Substitutions in a nanobody against a HigA antidote protein

The target is a HigA family addiction module antidote protein from Oceanospirillaceae.

Target sequence: MQILANAPSVGDIIHELYLKPTHLSVEGAAELCGIPLEQFQRILDGSETIGYELSYKLAQGFKTSYTFWLHLAQDHQTESVTHTEPTSQDDSDVSN

Starting nanobody, numbered sequentially along the chain: QVQLVESGGGVVQAGGSLRLSCAASGSTSSILFMAWYRQAPGNVRRLVAAIVFSTGLINYEDSVRGRFTISRDNAENTVSLQMNSLKPEDTAIYYCNVLSRRRSSSDLGTSWGQGTQVTVSS

Predicted structure:
């Protein structure tokens, strides 16, 4: 069972899951997502709010569902220790 | 430090199935996510699927969605990748990856398995 570690941030996931393992630059990732570089940097450092529009752009650039990013951001913002997983019924990327 | 043991690769005909496993040991309470990547000859390493441990959120690369299923067995700290309807383009070395929080720092650290070959023949 999961435990009380904080959910990773959207920036952590982008950096550690999508950039480092594939050697994609920050600039290249911003271009791939269609997000201006300054805004993308704010996404990475956690100072940009991740709503529907940005979730969609990240999904298009990284080939994911948009709900992955939206729920990841929501889980991180609740900070919590005891946060239960989102109950979304999105069509593809939600845990069974 | 987390150690990973991968298994399950092999040779299979197109349309067939394989199940990969990745068992984590060591400091497993600090794991943030586990993921499968693959790398075909002459290509960059690409994400296949990932699961975020704290929330259960799962991500698939579009080309495998509907064919591959990642799952986690919390009691055994094992993440599996069930690969159905395999195609020749799925031929690659598959790597398990874990991201964890280092114990005495705020740094995140990754560990990789050694890789397991999956070959899909036509």
């Amino acid at each position: 069972m999961q435990i009380l570690a904080n959910a990773p941030s959207v920036g952590d996931i982008i950096h550690e899951l999508y950039l480092k393992p594939t050697h994609l630059s920050v600039e290249g990732a911003a271009e791939l997502c269609g997000i201006p570089l300054e805004q993308f940097q704010r996404i990475l450092d956690g100072s940009e709010t991740i709503g529907y529009e940005l979730s969609y752009k990240l999904a298009q650039g990284f080939k994911t569902s948009y709900t992955f990013w939206l729920h990841l951001a929501q889980d991180h913002q609740t900070e919590s220790v005891t946060h239960t997983e989102p109950t979304s019924q999105d069509d593809s990327d939600v845990s069974n | 430090q987390v150690q990973l043991v991968e298994s399950g690769g092999g040779v299979v005909q197109a349309g067939g199935s394989l199940r990969l496993s990745c068992a984590a040991s060591g400091s497993t309470s600090s794991i943030l996510f586990m993921a499968w990547y693959r790398q075909a000859p002459g290509n960059v390493r690409r994400l296949v699927a990932a699961i975020v441990f704290s929330t259960g959120l799962i991500n698939y690369e579009d080309s495998v969605r509907g064919r591959f299923t990642i799952s986690r067995d919390n009691a055994e700290n094992t993440v599996s990748l069930q690969m159905n309807s395999l195609k020749p383009e799925d031929t690659a070395i598959y790597y398990c990856n874990v991201l964890s929080r280092r114990r005495s720092s705020s740094d995140l650290g990754t560990s990789w398995g050694q890789g397991t070959q999956v070959t899909v023949s036509s």

Nothing here has been measured: every structure and every effect on binding is a prediction.

Trial 1. The starting nanobody is the first template, the design to beat. Its CDR3 residue L108 rests against D12 and E16 in a target helix. What happens to binding when the binder carries L108→F?

Prediction: Binding probably improves, and the variant becomes the template. F108 touches the same residues, but the binder shifts and its R101 gains a hydrogen bond to the backbone of target A5. The flat ring may cover the acidic side chains better than leucine does.

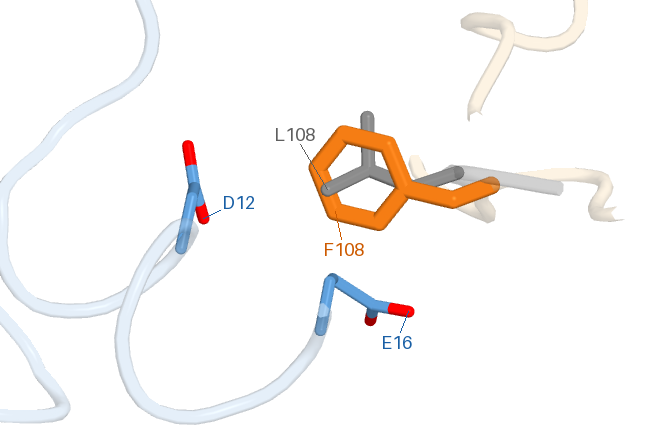
L108→F beside target D12 and E16, with the old side chain gray, the new one orange and target residues blue. Throughout, dashed lines are the polar contacts of just the one model drawn; the text follows the consensus of the predictions, so the two can differ.

Trial 2. The template's F108 lies on target D12 and E16. Will F108→Y let the binder engage the target more strongly?

Prediction: No, less strongly. Y108 keeps those contacts, reaches target L4 and hydrogen-bonds to D12. Binder R65 meets target S65, but binder F33 loses target E16 and binder V52 loses target P8. An exposed hydrogen bond may offer little, since water already satisfies both partners.

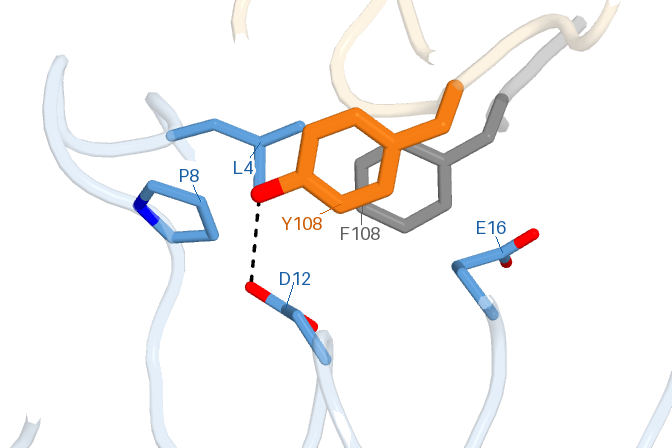
F108→Y with target L4, P8, D12 and E16.

Trial 3. In the binder's CDR3, L99 touches target E16, while F108 touches D12 and E16. In which direction do L99→M and F108→Y together shift predicted affinity?

Prediction: Downward; affinity likely drops. M99 extends to target P8 while keeping E16, and Y108 again hydrogen-bonds to D12. Tyrosine alone was already unfavorable on this template, so methionine does not rescue it, though its own effect is unclear.

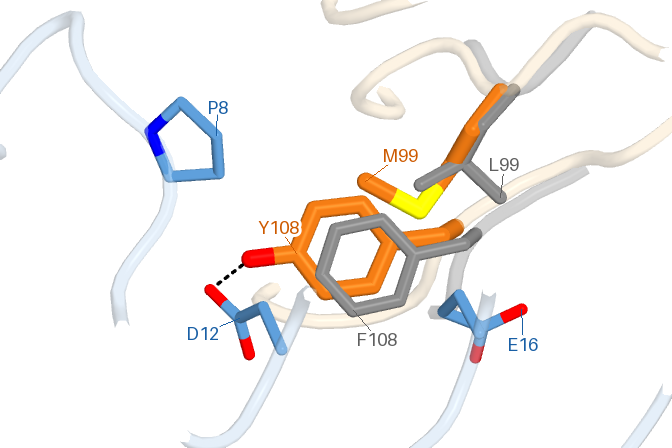
L99→M and F108→Y with target P8, D12 and E16.

Trial 4. The template still has F108 against target D12 and E16. Does F108→W leave binding unchanged?

Prediction: No, modelled binding goes down. W108 hydrogen-bonds to target D12 and reaches P8 but leaves E16. Binder F33, V52 and S54 also lose their packing against target E16, P8 and N6, respectively. The larger ring may unsettle the surrounding fit.

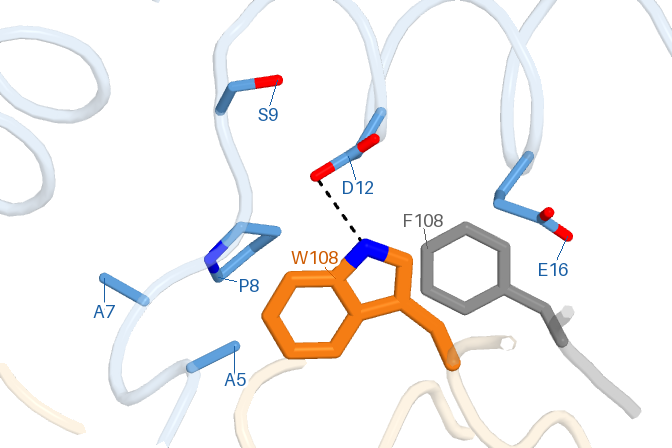
F108→W with target residues including P8, D12 and E16.

Trial 5. In the binder's CDR2, S54 sits against target N6 and hydrogen-bonds to the backbone of N6 and A7, while I58 only grazes target F68. Is the variant with S54→D and I58→L a stronger binder than the template?

Prediction: No, it is expected to be weaker. D54 loses the hydrogen bonds and hardly reaches N6, and L58 remains marginal. Aspartate cannot donate a hydrogen bond as serine's hydroxyl can, which is a plausible cause, although neither substitution is tried alone.

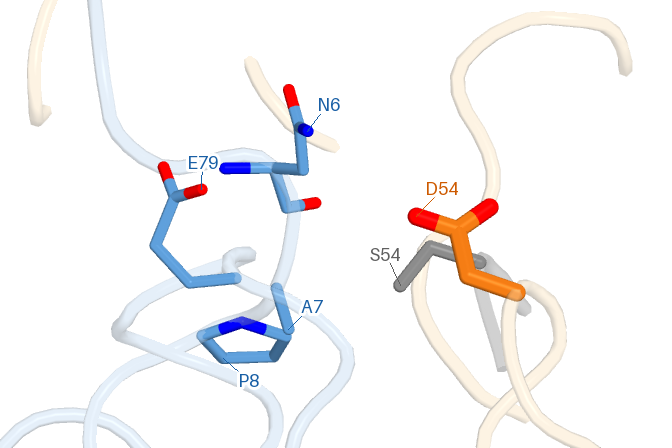
S54→D with target N6, A7, P8 and E79.

Trial 6. Binder T55, in CDR2, leans on D75 in a target helix. What happens to binding when the binder carries T55→Y?

Prediction: Binding probably stays level, and T55 is kept. Y55 spreads across target A7, P8, L72, D75 and H76, hydrogen-bonding to H76 and the P8 backbone. Binder V52 trades target P8 for I13 and F68, binder S54 trades N6 for A7, and binder F33 loses I13. The rearrangement may cancel what the ring adds.

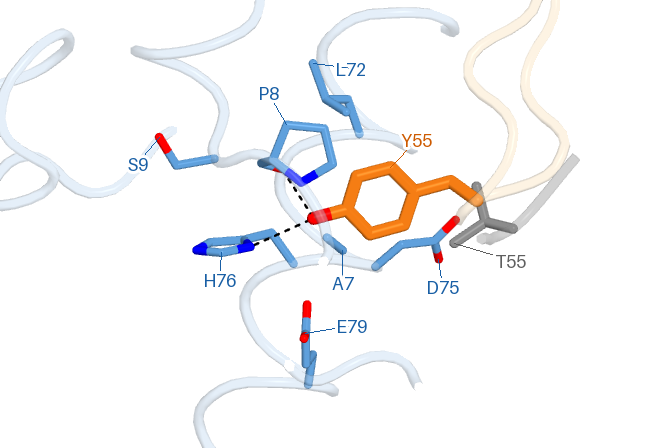
T55→Y with target residues including A7, P8, L72, D75 and H76.

Trial 7. Binder L32 in CDR1 only brushes target N6, and V52 in CDR2 rests on P8 in the same target loop. Will L32→V with V52→I let the binder engage the target more strongly?

Prediction: Yes, far more strongly, and this variant becomes the template. Both V32 and I52 lie against P8, and binder R101 gains a hydrogen bond to the N6 backbone. These compact, branched side chains may cradle the nonpolar proline ring and steady the loop. The gain belongs to the pair.

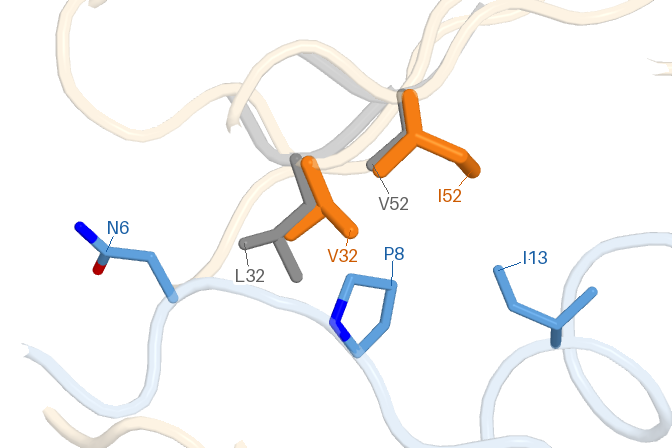
L32→V and V52→I with target N6, P8 and I13.

Trial 8. In the binder's CDR2, I52 contacts target P8, and L57 nestles against the helical target residues F68, H71 and L72. Which way do I52→R and L57→F move predicted affinity?

Prediction: Downward; affinity likely drops. R52 leaves P8 for A7 and forms salt bridges with target D75 and E79, while F57 keeps F68 and H71 but loses L72. The binder shifts, and its F33, A50 and T55 lose target E16, L17 and D75, respectively. The salt bridges apparently fail to repay the lost packing.

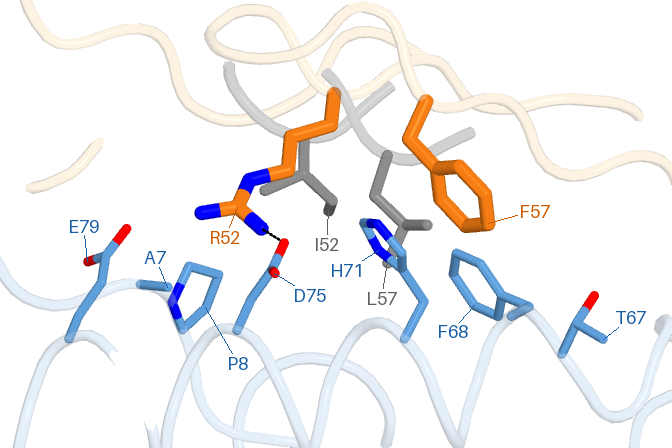
I52→R and L57→F with target residues including A7, P8, F68, H71, D75 and E79.

Trial 9. Binder S105, in CDR3, makes no lasting contact with the target. Does S105→G leave binding unchanged?

Prediction: Yes, computed binding is essentially unchanged, and the template keeps serine. G105 makes no lasting contact either, so there is presumably little to lose by removing the side chain.

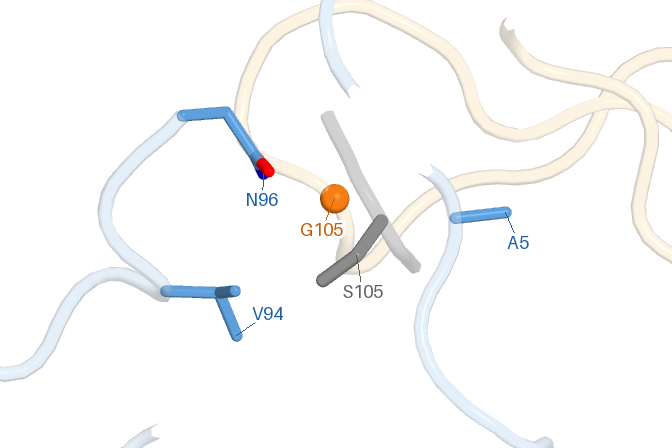
S105→G with target A5, V94 and N96.

Trial 10. Binder V32 rests on target P8, while S105 has no regular partner on the target. Is the variant with V32→L and S105→D a stronger binder than the template?

Prediction: No, it is expected to be weaker. The restored L32 loses P8 and only skims N6, and D105 finds no partner. This suggests that valine contributes at position 32, but the added negative charge could also matter.

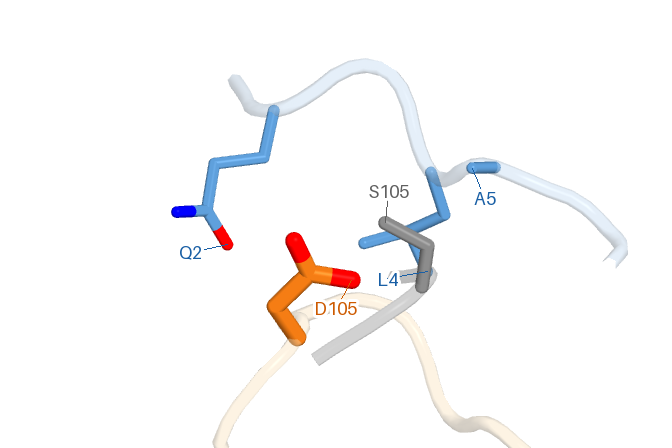
S105→D with target Q2, L4 and A5.

Trial 11. Binder N59, in CDR2, hydrogen-bonds to target Y18 and touches T64 and F68. What happens to binding when the binder carries N59→Y?

Prediction: Binding probably deteriorates. Y59 lies against Y18 and T64 but gives up the hydrogen bond and F68. Binder Y37 picks up target T22, while framework D62 loses its packing and backbone hydrogen bond with target K63. The ring seems too bulky for a site that suits a small amide.

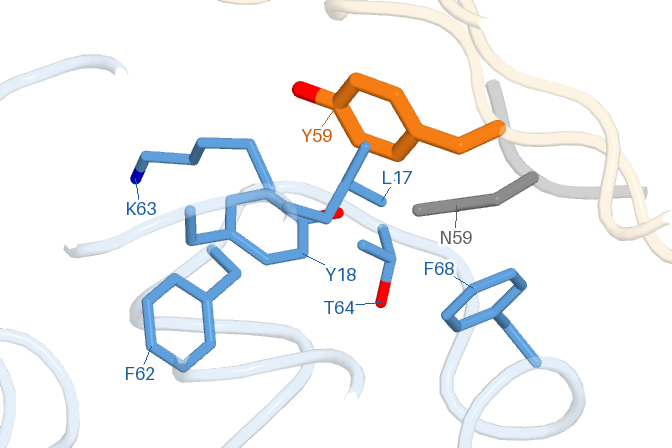
N59→Y with target residues including Y18, K63, T64 and F68.

Trial 12. On the present template, which includes V32 and I52, binder F108 still covers target D12 and E16. Will F108→Y let this binder engage the target more strongly?

Prediction: No, about as strongly, so F108 stays. Y108 keeps both contacts and hydrogen-bonds to D12, this time without the losses elsewhere seen in trial 2. The cost of tyrosine appears to depend on the rest of the binder, but its hydroxyl brings no predicted gain in either setting.

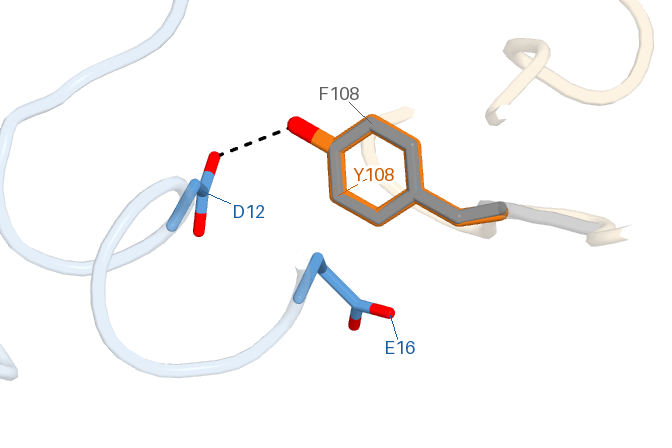
F108→Y with target D12 and E16.

Trial 13. Binder F33, in CDR1, lies along I13, E16 and L17 of a target helix, and binder I52 touches target P8. In which direction do F33→R and I52→L shift predicted affinity?

Prediction: Sharply downward; affinity likely drops a long way. No reliable bound arrangement emerges, so the new contacts cannot be described. Arginine might bury a charge beside nonpolar I13 and L17, or leucine might fit P8 poorly; the trial cannot separate these possibilities.

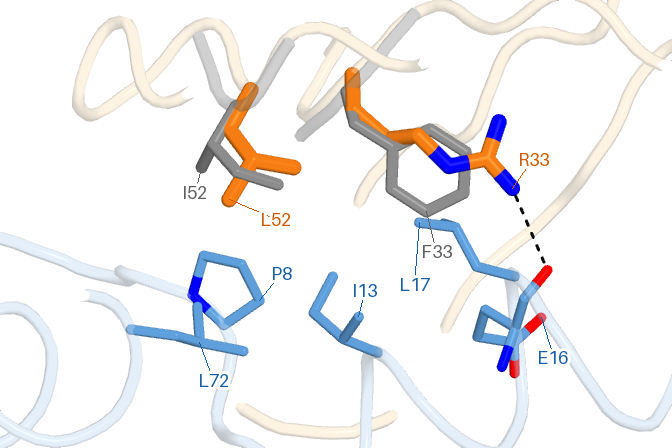
F33→R and I52→L with target P8, I13, E16, L17 and L72.

Trial 14. Binder L57 sits against target F68, H71 and L72. Does L57→N leave binding unchanged?

Prediction: No, modelled binding goes down. N57 keeps F68 and hydrogen-bonds to target D75 but lets go of H71 and L72, while binder Y37 gains target T22. A polar amide is probably a poor substitute for leucine on this largely nonpolar patch.

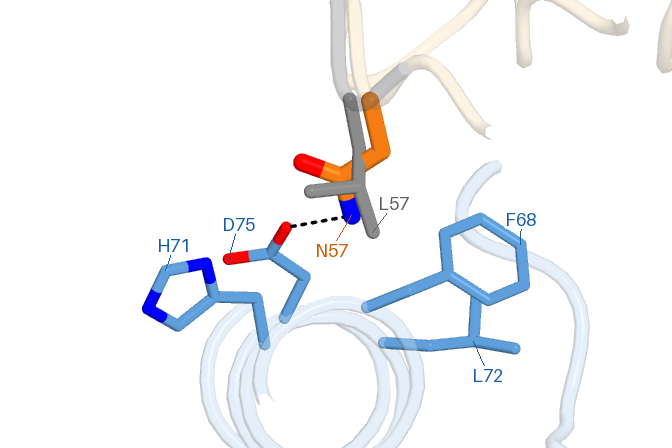
L57→N with target F68, H71, L72 and D75.

Trial 15. The template's F33 covers target I13, E16 and L17. Is the F33→S variant a stronger binder than the template?

Prediction: Yes, it is expected to be stronger, and it becomes the template. S33 scarcely reaches L17, and binder A50 loses its contact with that target residue. The contacts do not explain the gain, although a smaller side chain might relieve crowding. The result also suggests that losing the ring was not in itself the problem in trial 13.

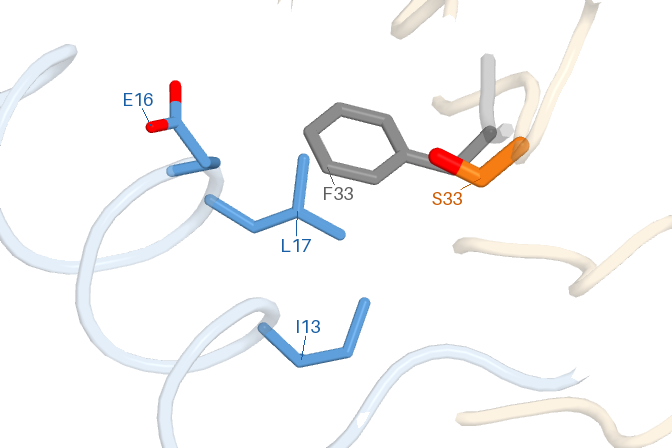
F33→S with target I13, E16 and L17.

Trial 16. In the binder's CDR2, G56 has no persistent target contact, and L57 touches target F68, H71 and L72. What happens to binding when the binder carries G56→I and L57→F?

Prediction: Binding probably deteriorates greatly. I56 finds no partner, while F57 keeps leucine's contacts and adds target D75. Binder I52 gains target F68, and binder D62 loses target T64. These changes hardly account for so large a fall. The CDR2 turn may need glycine's backbone freedom, but F57 also appeared in the unfavorable trial 8, and neither substitution is isolated.

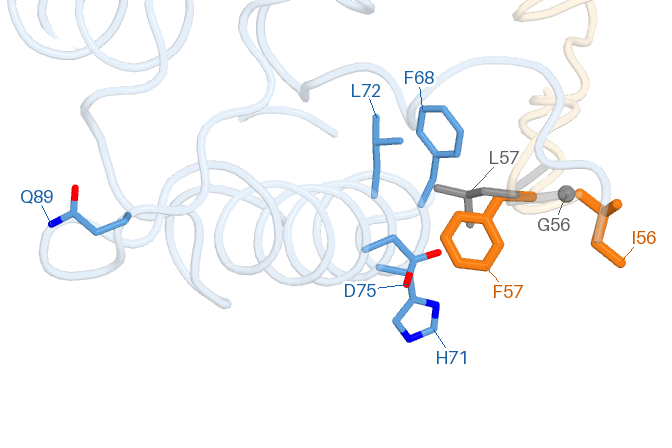
G56→I and L57→F with target residues including F68, H71, L72 and D75.

The best design overall comes from trial 15. It carries L32→V, F33→S, V52→I and L108→F, has a confidently modelled interface, and is predicted to bind far better than the starting nanobody.

Final sequence: QVQLVESGGGVVQAGGSLRLSCAASGSTSSIVSMAWYRQAPGNVRRLVAAIIFSTGLINYEDSVRGRFTISRDNAENTVSLQMNSLKPEDTAIYYCNVLSRRRSSSDFGTSWGQGTQVTVSS

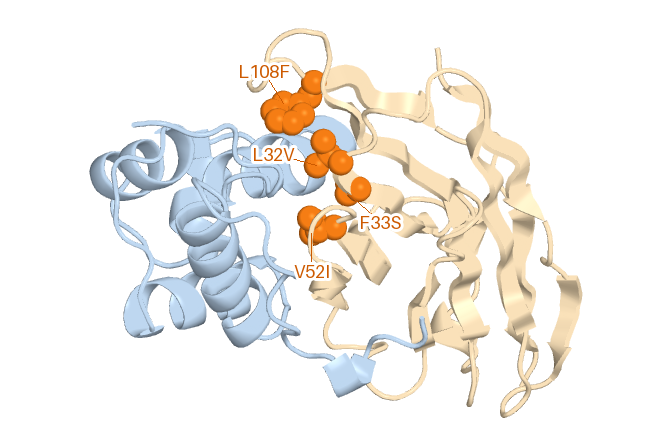
The final complex, with the target pale blue, the binder pale orange and side chains that differ from the start as orange spheres.

What does this target want from a binder? The predictions favor compact nonpolar side chains around target P8, supplied by binder V32 and I52, with I52 also reaching target I13. Beside them, binder S54 and R101 hydrogen-bond to the backbone of target A7 and N6. Phenylalanine is favored at binder position 108, over target D12 and E16, and a small serine at position 33. Binder L57 suits the patch formed by target F68, H71 and L72, and the amide of binder N59 suits target Y18.

The rest of the modelled interface includes binder L99 on target E16 and L17, and binder T55 on target D75. The framework contributes too: binder Y37, R45 and D62 hydrogen-bond to the backbone of target L17, P21 and K63, respectively, while binder L47 rests on target Y18 and binder W112 on target P21.

The predictions argue against tryptophan at binder position 108, tyrosine at 59 and asparagine at 57. D54, R33, R52, L52, I56 and F57 in the binder also call for caution, though each is tried only alongside another substitution. Extra hydrogen bonds or salt bridges to the target's acidic side chains bring no predicted gain in these trials, and more contact alone is a poor guide to which design the predictions favor.